# Side-chain swaps in an antibody Fv against a *Streptomyces* PqqD family protein

The surface covered by the binder comprised two strand segments' worth of exposed side chains and backbone, together with neighbouring helices and loops, on a PqqD family protein from *Streptomyces*. The binder was an antibody Fv. No experiment supports the binding labels used here: structures and outcomes alike are computed predictions.

Target sequence, possibly one domain of the protein: MGAKIQRSFDVRTDVATGSVLLVKGLDAYELDGVGAKVWTLCDGSNDVDQIADIVSSEYQVDRGVVLNDVTAFVASMLKAGLLEG

Starting Fv: VH: EVQLQESGPSLVKPSQTLSLTCSVTGDSHRSGSYSWIRKFPGNKLEYMGYIVSGLMVYYHPSLKSRISITRDTSKNQHYLQLSSVTTEDTATYYCANLDLEYWGEGTLVTVSA VL: DIVLTQSPATLSVTPGDSVSLSCRASQSVGNDLHWYQQKSHESPRLLIKYVSTRMSGIPSRFSGSGSGTDFTLSINSVETEDFGMYFCQQDKLSPYTFGGGTKLEIK

Predicted starting complex, target first:
């Protein structure tokens, strides 16, 4: 049972055609469609394994590949202060 | 042992788009996250941005209107594009892993008319 | 942006001397401060991460200390292969930044 992942309160989300932009202070982070899905799943209800399950099922991608990508994504976002867990 | 190698033109004219490729070898399936850094004349280093597994890209605020970082997983390559270049973009460009432990050899790009 | 100020800009020494290179941050970076060496015609090489953790293969004459805003890279008994540029780098807050560098040169 891993830590539940939650979006930080000080991140603003801007939606544009084809991409999602996260803004924290002066910094902007661009997410692709799968990244945006992972972001919405970081609502305090899911750990990384649960996110990987949902994403691999929804996008029909090998779970091992998804878990690896989601783990790197969450680690980077935690470091950037975009997520808490 | 991860190895990175930058490739692309060494001379670019002002107002054009600088396009560089970073080819990665020896990387396990754990990495899909890479950084771009440039070194200006006078030894000033600038962290340009990074890509995390193709899901998220970060750009330095001063570059965000001109920069694009993308990847092609099938070729194990990632790419830097910098549009509307000026002579101020003359620098040695490096790709590196996200933690900046492994660096490419760097490629000098000169922006000149 | 967090500004990292390195001093001195140039340090001229004889092999065998011991030296200290300073890096000061404009605001706290905690322990997210790293040191790189770059010799002529080479790419940067990570020496020390997180203030004091020496990377594998880095000689024990290199050590780092400090926290918050003031950091030091120490080289005990400089060897001829140590001459070159030294940069500090922070990744506490985006945008990540490098210091201006210290040139270590033979006297």
């Amino acid at each position: 049972m891993g830590a539940k992942i939650q979006r930080s309160f000080d991140v603003r989300t801007d939606v544009a055609t084809g991409s999602v932009l996260l803004v924290k202070g002066l910094d902007a982070y661009e997410l692709d469609g799968v990244g945006a899905k992972v972001w919405t799943l970081c609502d305090g209800s899911n750990d990384v394994d649960q996110i990987a399950d949902i994403v691999s099922s929804e996008y029909q991608v090998d779970r091992g590949v998804v878990l690896n990508d989601v783990t790197a994504f969450v680690a980077s976002m935690l470091k950037a202060g975009l997520l808490e867990g | 042992e991860v190895q990175l190698q930058e490739s692309g033109p060494s001379l670019v004219k002002p107002s054009q788009t600088l396009s560089l490729t970073c080819s990665v070898t020896g990387d396990s399936h754990r990495s899909g996250s890479y950084s771009w850094i440039r070194k200006f004349p006078g030894n000033k280093l600038e962290y340009m941005g990074y890509i995390v597994s193709g899901l998220m890209v970060y750009y330095h605020p001063s570059l965000k209107s001109r920069i694009s970082i993308t990847r092609d997983t099938s070729k194990n390559q990632h790419y830097l594009q910098l549009s509307s270049v000026t002579t101020e973009d003359t620098a040695t460009y490096y790709c590196a892993n996200l933690d900046l432990e492994y660096w490419g050899e760097g490629t000098l790009v000169t922006v000149s008319a | 942006d967090i500004v990292l100020t390195q001093s001195p800009a140039t340090l001229s020494v004889t092999p065998g001397d011991s030296v200290s290179l300073s890096c000061r941050a404009s605001q706290s970076v905690g322990n997210d401060l790293h040191w790189y060496q770059q010799k002529s015609h080479e790419s940067p090489r990570l020496l020390i991460k997180y203030v004091s953790t020496r990377m594998s293969g880095i000689p024990s004459r290199f050590s780092g200390s400090g926290s918050g805003t003031d950091f030091t890279l120490s080289i005990n008994s400089v060897e001829t292969e140590d001459f070159g540029m030294y940069f500090c780098q922070q990744d506490k807050l985006s945008p990540y930044t490098f210091g201006g560098g210290t040139k270590l040169e033979i006297k």

Binder residues carry the prefix H: (heavy chain) or L: (light chain), and target residues have none. Numbering is sequential along each chain and follows no antibody scheme. A script chose each swap, and each candidate was compared with its parent, the best design up to that point.

## 1. L:D91Y

The swap L:D91Y, in CDR-L3, gave a far poorer predicted binder. L:Asp91 had lain against Lys79 and formed a salt bridge with it, whereas the tyrosine candidate could not be placed reliably on the target. Losing the charge and adding a bulky ring may both have contributed.

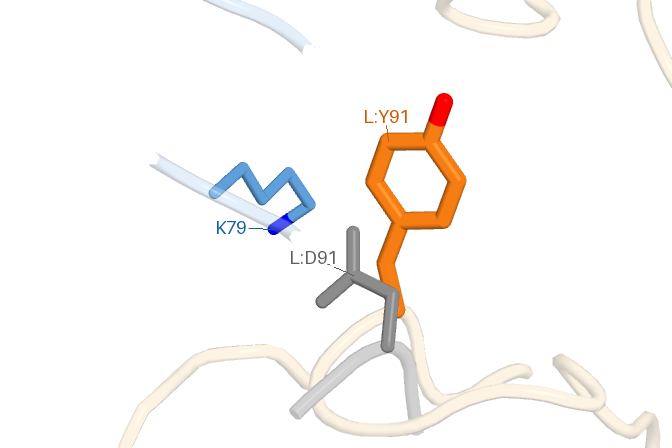
Close-up of L:D91Y, with the old side chain in gray, the new one in orange and the target's Lys79 in blue. Each close-up shows one of several predicted models, with close polar atoms joined by dashes; the text counts only contacts that most of the models share.

## 2. H:G54K

With H:G54K in CDR-H2, the modelled interface deteriorated sharply. H:Gly54 had only grazed Asp32. Although lysine might have paired with that acid, no dependable binding arrangement emerged. Glycine permits backbone angles that other residues resist, and this loop may have needed them.

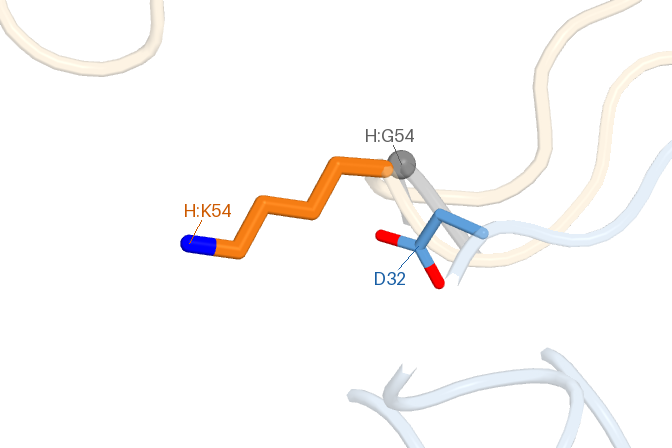
The H:G54K swap beside the target's Asp32.

## 3. H:Y59W

The predicted effect of H:Y59W was strongly negative. H:Tyr59, in CDR-H2, had made only marginal contact with Ala28 and Glu30, yet tryptophan left the binder's placement uncertain. Such faint contacts do not explain the loss, though the larger ring may have disturbed the loop.

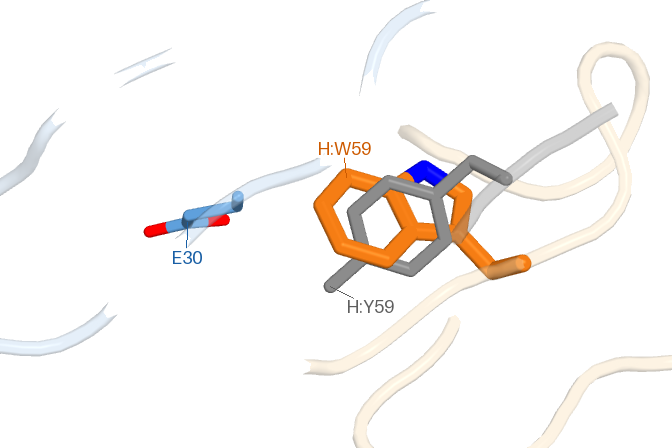
H:Y59W shown with Glu30 of the target.

## 4. H:S33P

H:S33P, in CDR-H1, was predicted to diminish binding severely. The serine had brushed Ala72, and the proline candidate yielded no trustworthy complex. Proline restricts the backbone and lacks an amide hydrogen, so the cause was plausibly a change in loop shape.

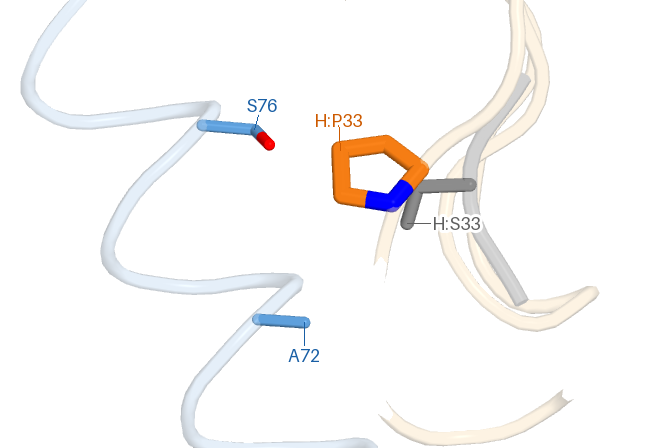
H:S33P with the target's Ala72 and Ser76.

## 5. L:P95K

L:P95K, in CDR-L3, produced a better predicted binder and became the parent. Proline had scarcely reached Asp27, whereas lysine formed a salt bridge with it. Next door, L:Ser94 gave up its hydrogen bond to Tyr29 and settled against Ala80. The new charge pair probably outweighed the lost bond, although removing proline may also have helped the loop adjust.

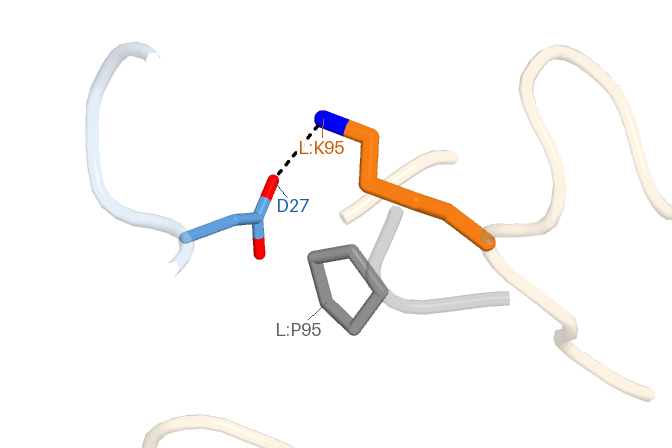
L:P95K beside the target's Asp27.

## 6. H:G54N

The swap H:G54N was predicted to diminish binding. Asparagine, like glycine, only skimmed Asp32, so the contacts offered no explanation. Asparagine tolerates glycine-like backbone angles better than most residues, which could account for a milder penalty than lysine incurred.

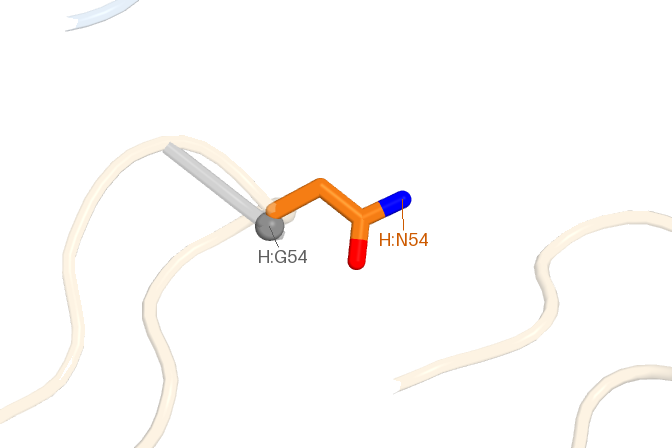
Close-up of H:G54N, with no target residue near enough to be drawn.

## 7. L:S94D

The modelled interface deteriorated with L:S94D. Serine had rested on Ala80; aspartate kept that contact, hydrogen-bonded to Ser76 and lay against Lys79 in a salt bridge. The added contacts therefore did not account for the outcome. One possibility is that a larger, charged group cost more to accommodate than its interactions repaid.

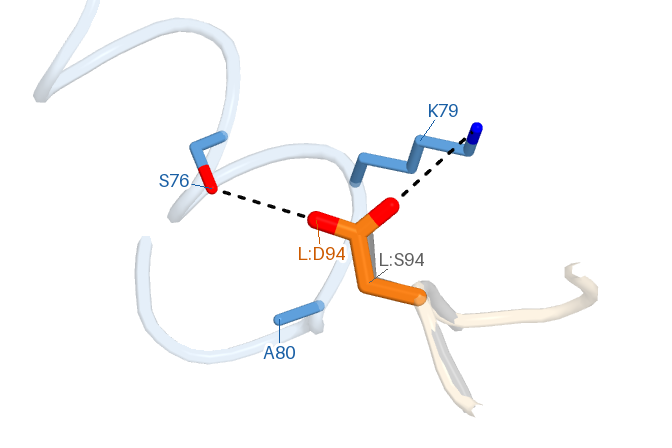
L:S94D among the target's Ser76, Lys79 and Ala80.

## 8. H:Y50M

H:Y50M, in CDR-H2, made a much poorer predicted binder. Tyrosine had lightly touched Tyr29, Ser76 and Ala80, of which methionine retained only Ser76. H:Val52 also lost its packing against Ala72. The rigid ring may have supported the surrounding loops in a way that a flexible side chain could not.

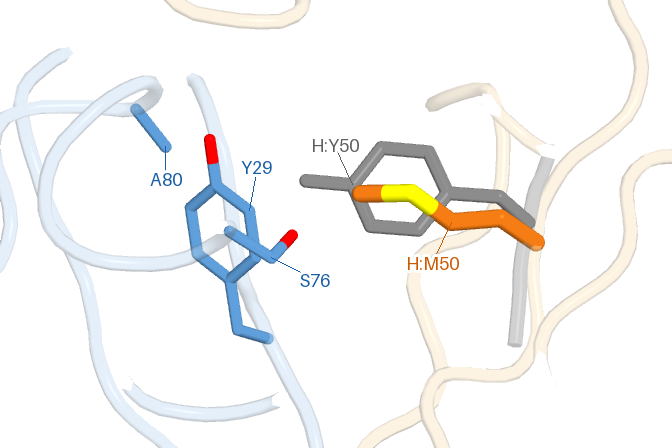
H:Y50M with Tyr29, Ser76 and Ala80 of the target.

## 9. H:S31A

The predicted effect of H:S31A, in CDR-H1, was neutral, and the parent was retained. Serine had made glancing contact with Asn68, Asp69 and Ala72, and alanine with Asp69 alone. The hydroxyl apparently contributed little at this edge of the site.

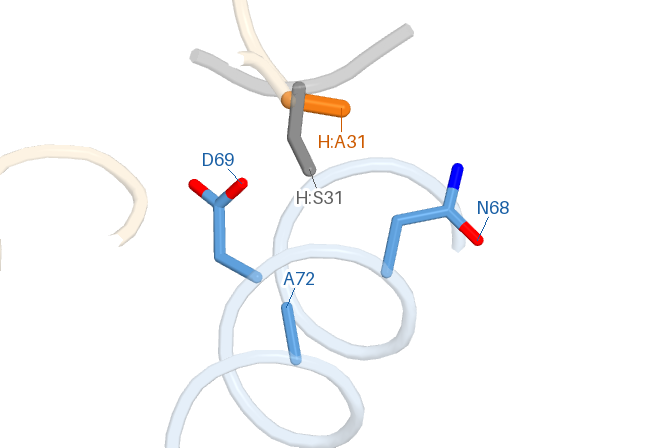
H:S31A near the target's Asn68, Asp69 and Ala72.

## 10. L:D91H

For L:D91H, the predicted effect was negative. Histidine hydrogen-bonded to Lys79, replacing the salt bridge and packing of aspartate. A largely neutral ring was probably a weaker partner for lysine, though it was tolerated better than the bigger tyrosine.

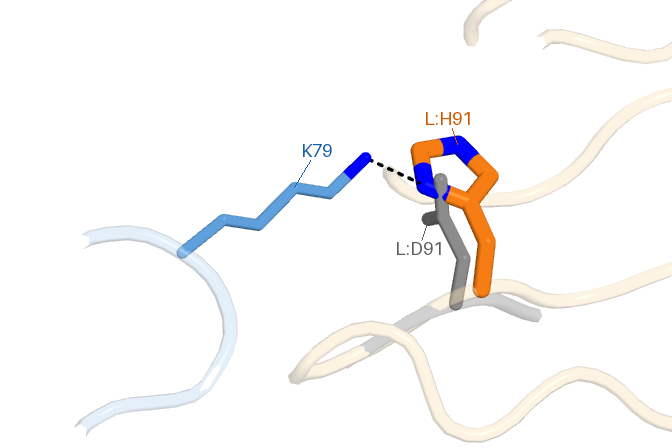
L:D91H beside the target's Lys79.

## 11. H:L55Y

The modelled interface improved with H:L55Y, in CDR-H2, and this candidate became the parent, retaining L:Lys95. Leucine had formed a backbone-to-backbone hydrogen bond with Asp32 and nestled against Val34, Gly35, Asp69 and Phe73. Tyrosine preserved all of these and also reached Val70. H:Ser53 gained a hydrogen bond to the Asp69 backbone, while H:Val52 lost its contact with Ala72. The ring appeared to fill this mostly nonpolar space between helices more completely.

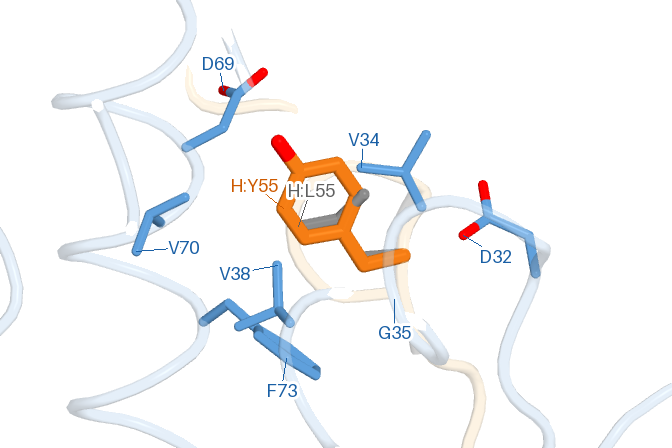
H:L55Y with the target's Asp32, Val34, Gly35, Val38, Asp69, Val70 and Phe73.

## 12. H:L98P

H:L98P, in CDR-H3, yielded a poorer predicted binder. Leucine had just reached Ser76, and proline made no persistent contact with the target. So small a contact loss suggests an indirect cost, perhaps from constraining the short loop.

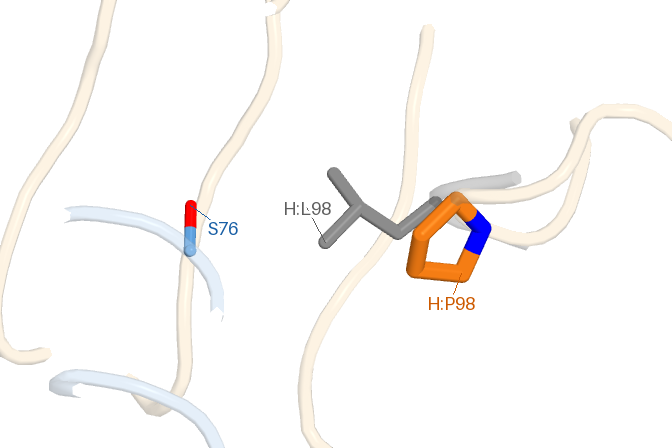
H:L98P shown with the target's Ser76.

## 13. H:Y58D

H:Y58D, in CDR-H2, was predicted to diminish binding greatly. H:Tyr58 had hydrogen-bonded to Asp27 and lain against both Asp27 and Tyr29. With aspartate, no convincing complex was obtained. The swap removed an aromatic surface and probably brought like charges together near Asp27.

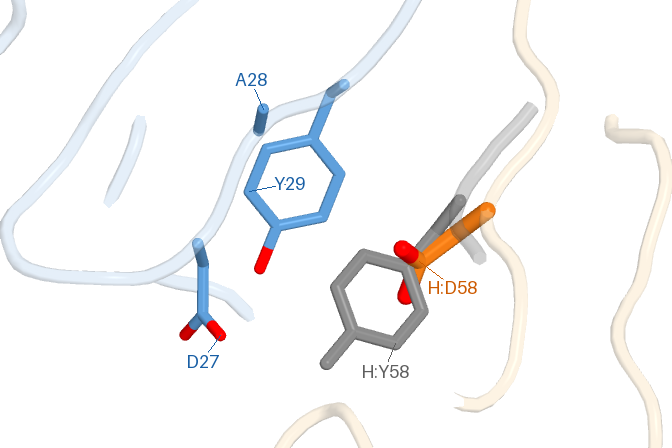
H:Y58D with Asp27, Ala28 and Tyr29 of the target.

## 14. L:S94T

With L:S94T, the predicted effect was strongly negative. Threonine kept the contact with Ala80 and added one with Lys79, so no lost contact explained the result. Its extra methyl group, branching close to the backbone, may have crowded the site or strained CDR-L3.

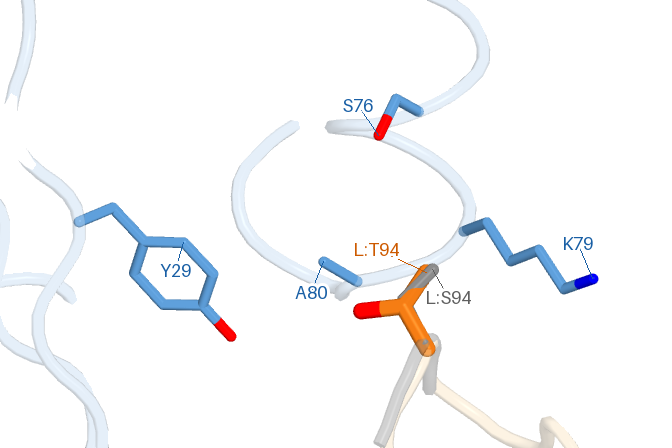
L:S94T among the target's Tyr29, Ser76, Lys79 and Ala80.

## 15. L:S94V

The modelled interface deteriorated severely with L:S94V. Where serine had sat against Ala80, valine left the complex without a reliable arrangement. All three replacements here were larger than serine, and the two branched at the β-carbon fared worst, which pointed to limits on size and shape.

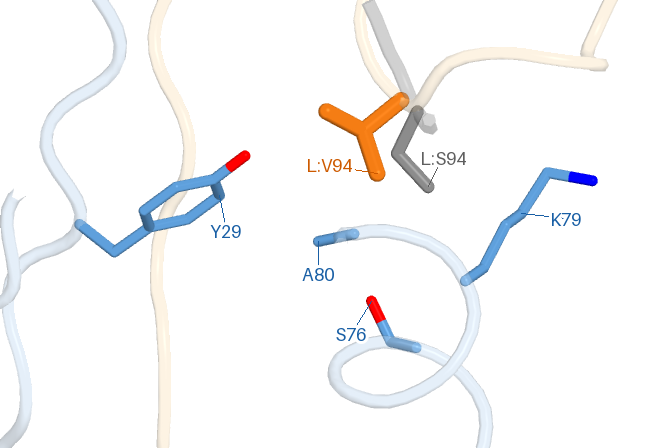
L:S94V shown with Tyr29, Ser76, Lys79 and Ala80 of the target.

## 16. L:D91N

L:D91N left predicted binding essentially unchanged and was not carried forward. Asparagine lost the salt bridge and made only slight contact with Lys79, but the binder's L:Asp32 formed a salt bridge to that lysine instead. This compensation, not seen with histidine or tyrosine, suggested that Lys79 could accept an acid from either position when residue L:91 stayed compact.

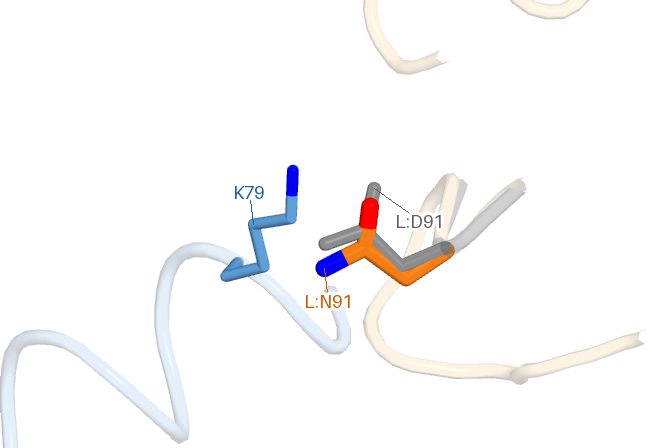
L:D91N beside the target's Lys79.

## What the predictions favored at this target

The best design combined L:P95K and H:L55Y. It was a far better predicted binder than the starting Fv, and its interface was modelled with confidence.

Final Fv: VH: EVQLQESGPSLVKPSQTLSLTCSVTGDSHRSGSYSWIRKFPGNKLEYMGYIVSGYMVYYHPSLKSRISITRDTSKNQHYLQLSSVTTEDTATYYCANLDLEYWGEGTLVTVSA VL: DIVLTQSPATLSVTPGDSVSLSCRASQSVGNDLHWYQQKSHESPRLLIKYVSTRMSGIPSRFSGSGSGTDFTLSINSVETEDFGMYFCQQDKLSKYTFGGGTKLEIK

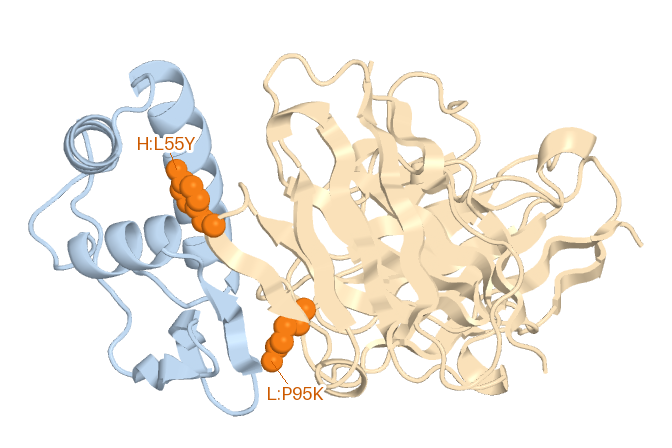
The final complex, with the target in pale blue, the binder in pale orange and the side chains changed from the start as orange spheres.

CDR-H2 carried most of the interface. H:Tyr55 and H:Val57 made backbone hydrogen bonds with Asp32 and Glu30, respectively. H:Met56 covered Tyr29, Leu31, Phe73, Met77 and Leu82, H:Val52 rested on Phe73 and Ser76, and H:Ser53 bonded to the Asp69 backbone. These four anchoring side chains, apart from H:Tyr55, were never varied, so their ideal chemistry remained untested.

The predictions favored tyrosine over leucine at H:55, reaching toward Val70, and retention of H:Tyr58 against Asp27 and Tyr29. In the light chain, they favored complementary charges: lysine at L:95 for Asp27, and an acid for Lys79, supplied by L:Asp91 or alternatively by L:Asp32.

They disfavored rings at L:91, side chains larger than serine at L:94, an acid at H:58, and proline at H:33 or H:98. H:Gly54, H:Tyr50 and H:Tyr59 were also best left alone despite their faint contacts, while H:31 tolerated alanine. Light contact did not make a position safe to change, and extra contacts did not ensure a better predicted binder.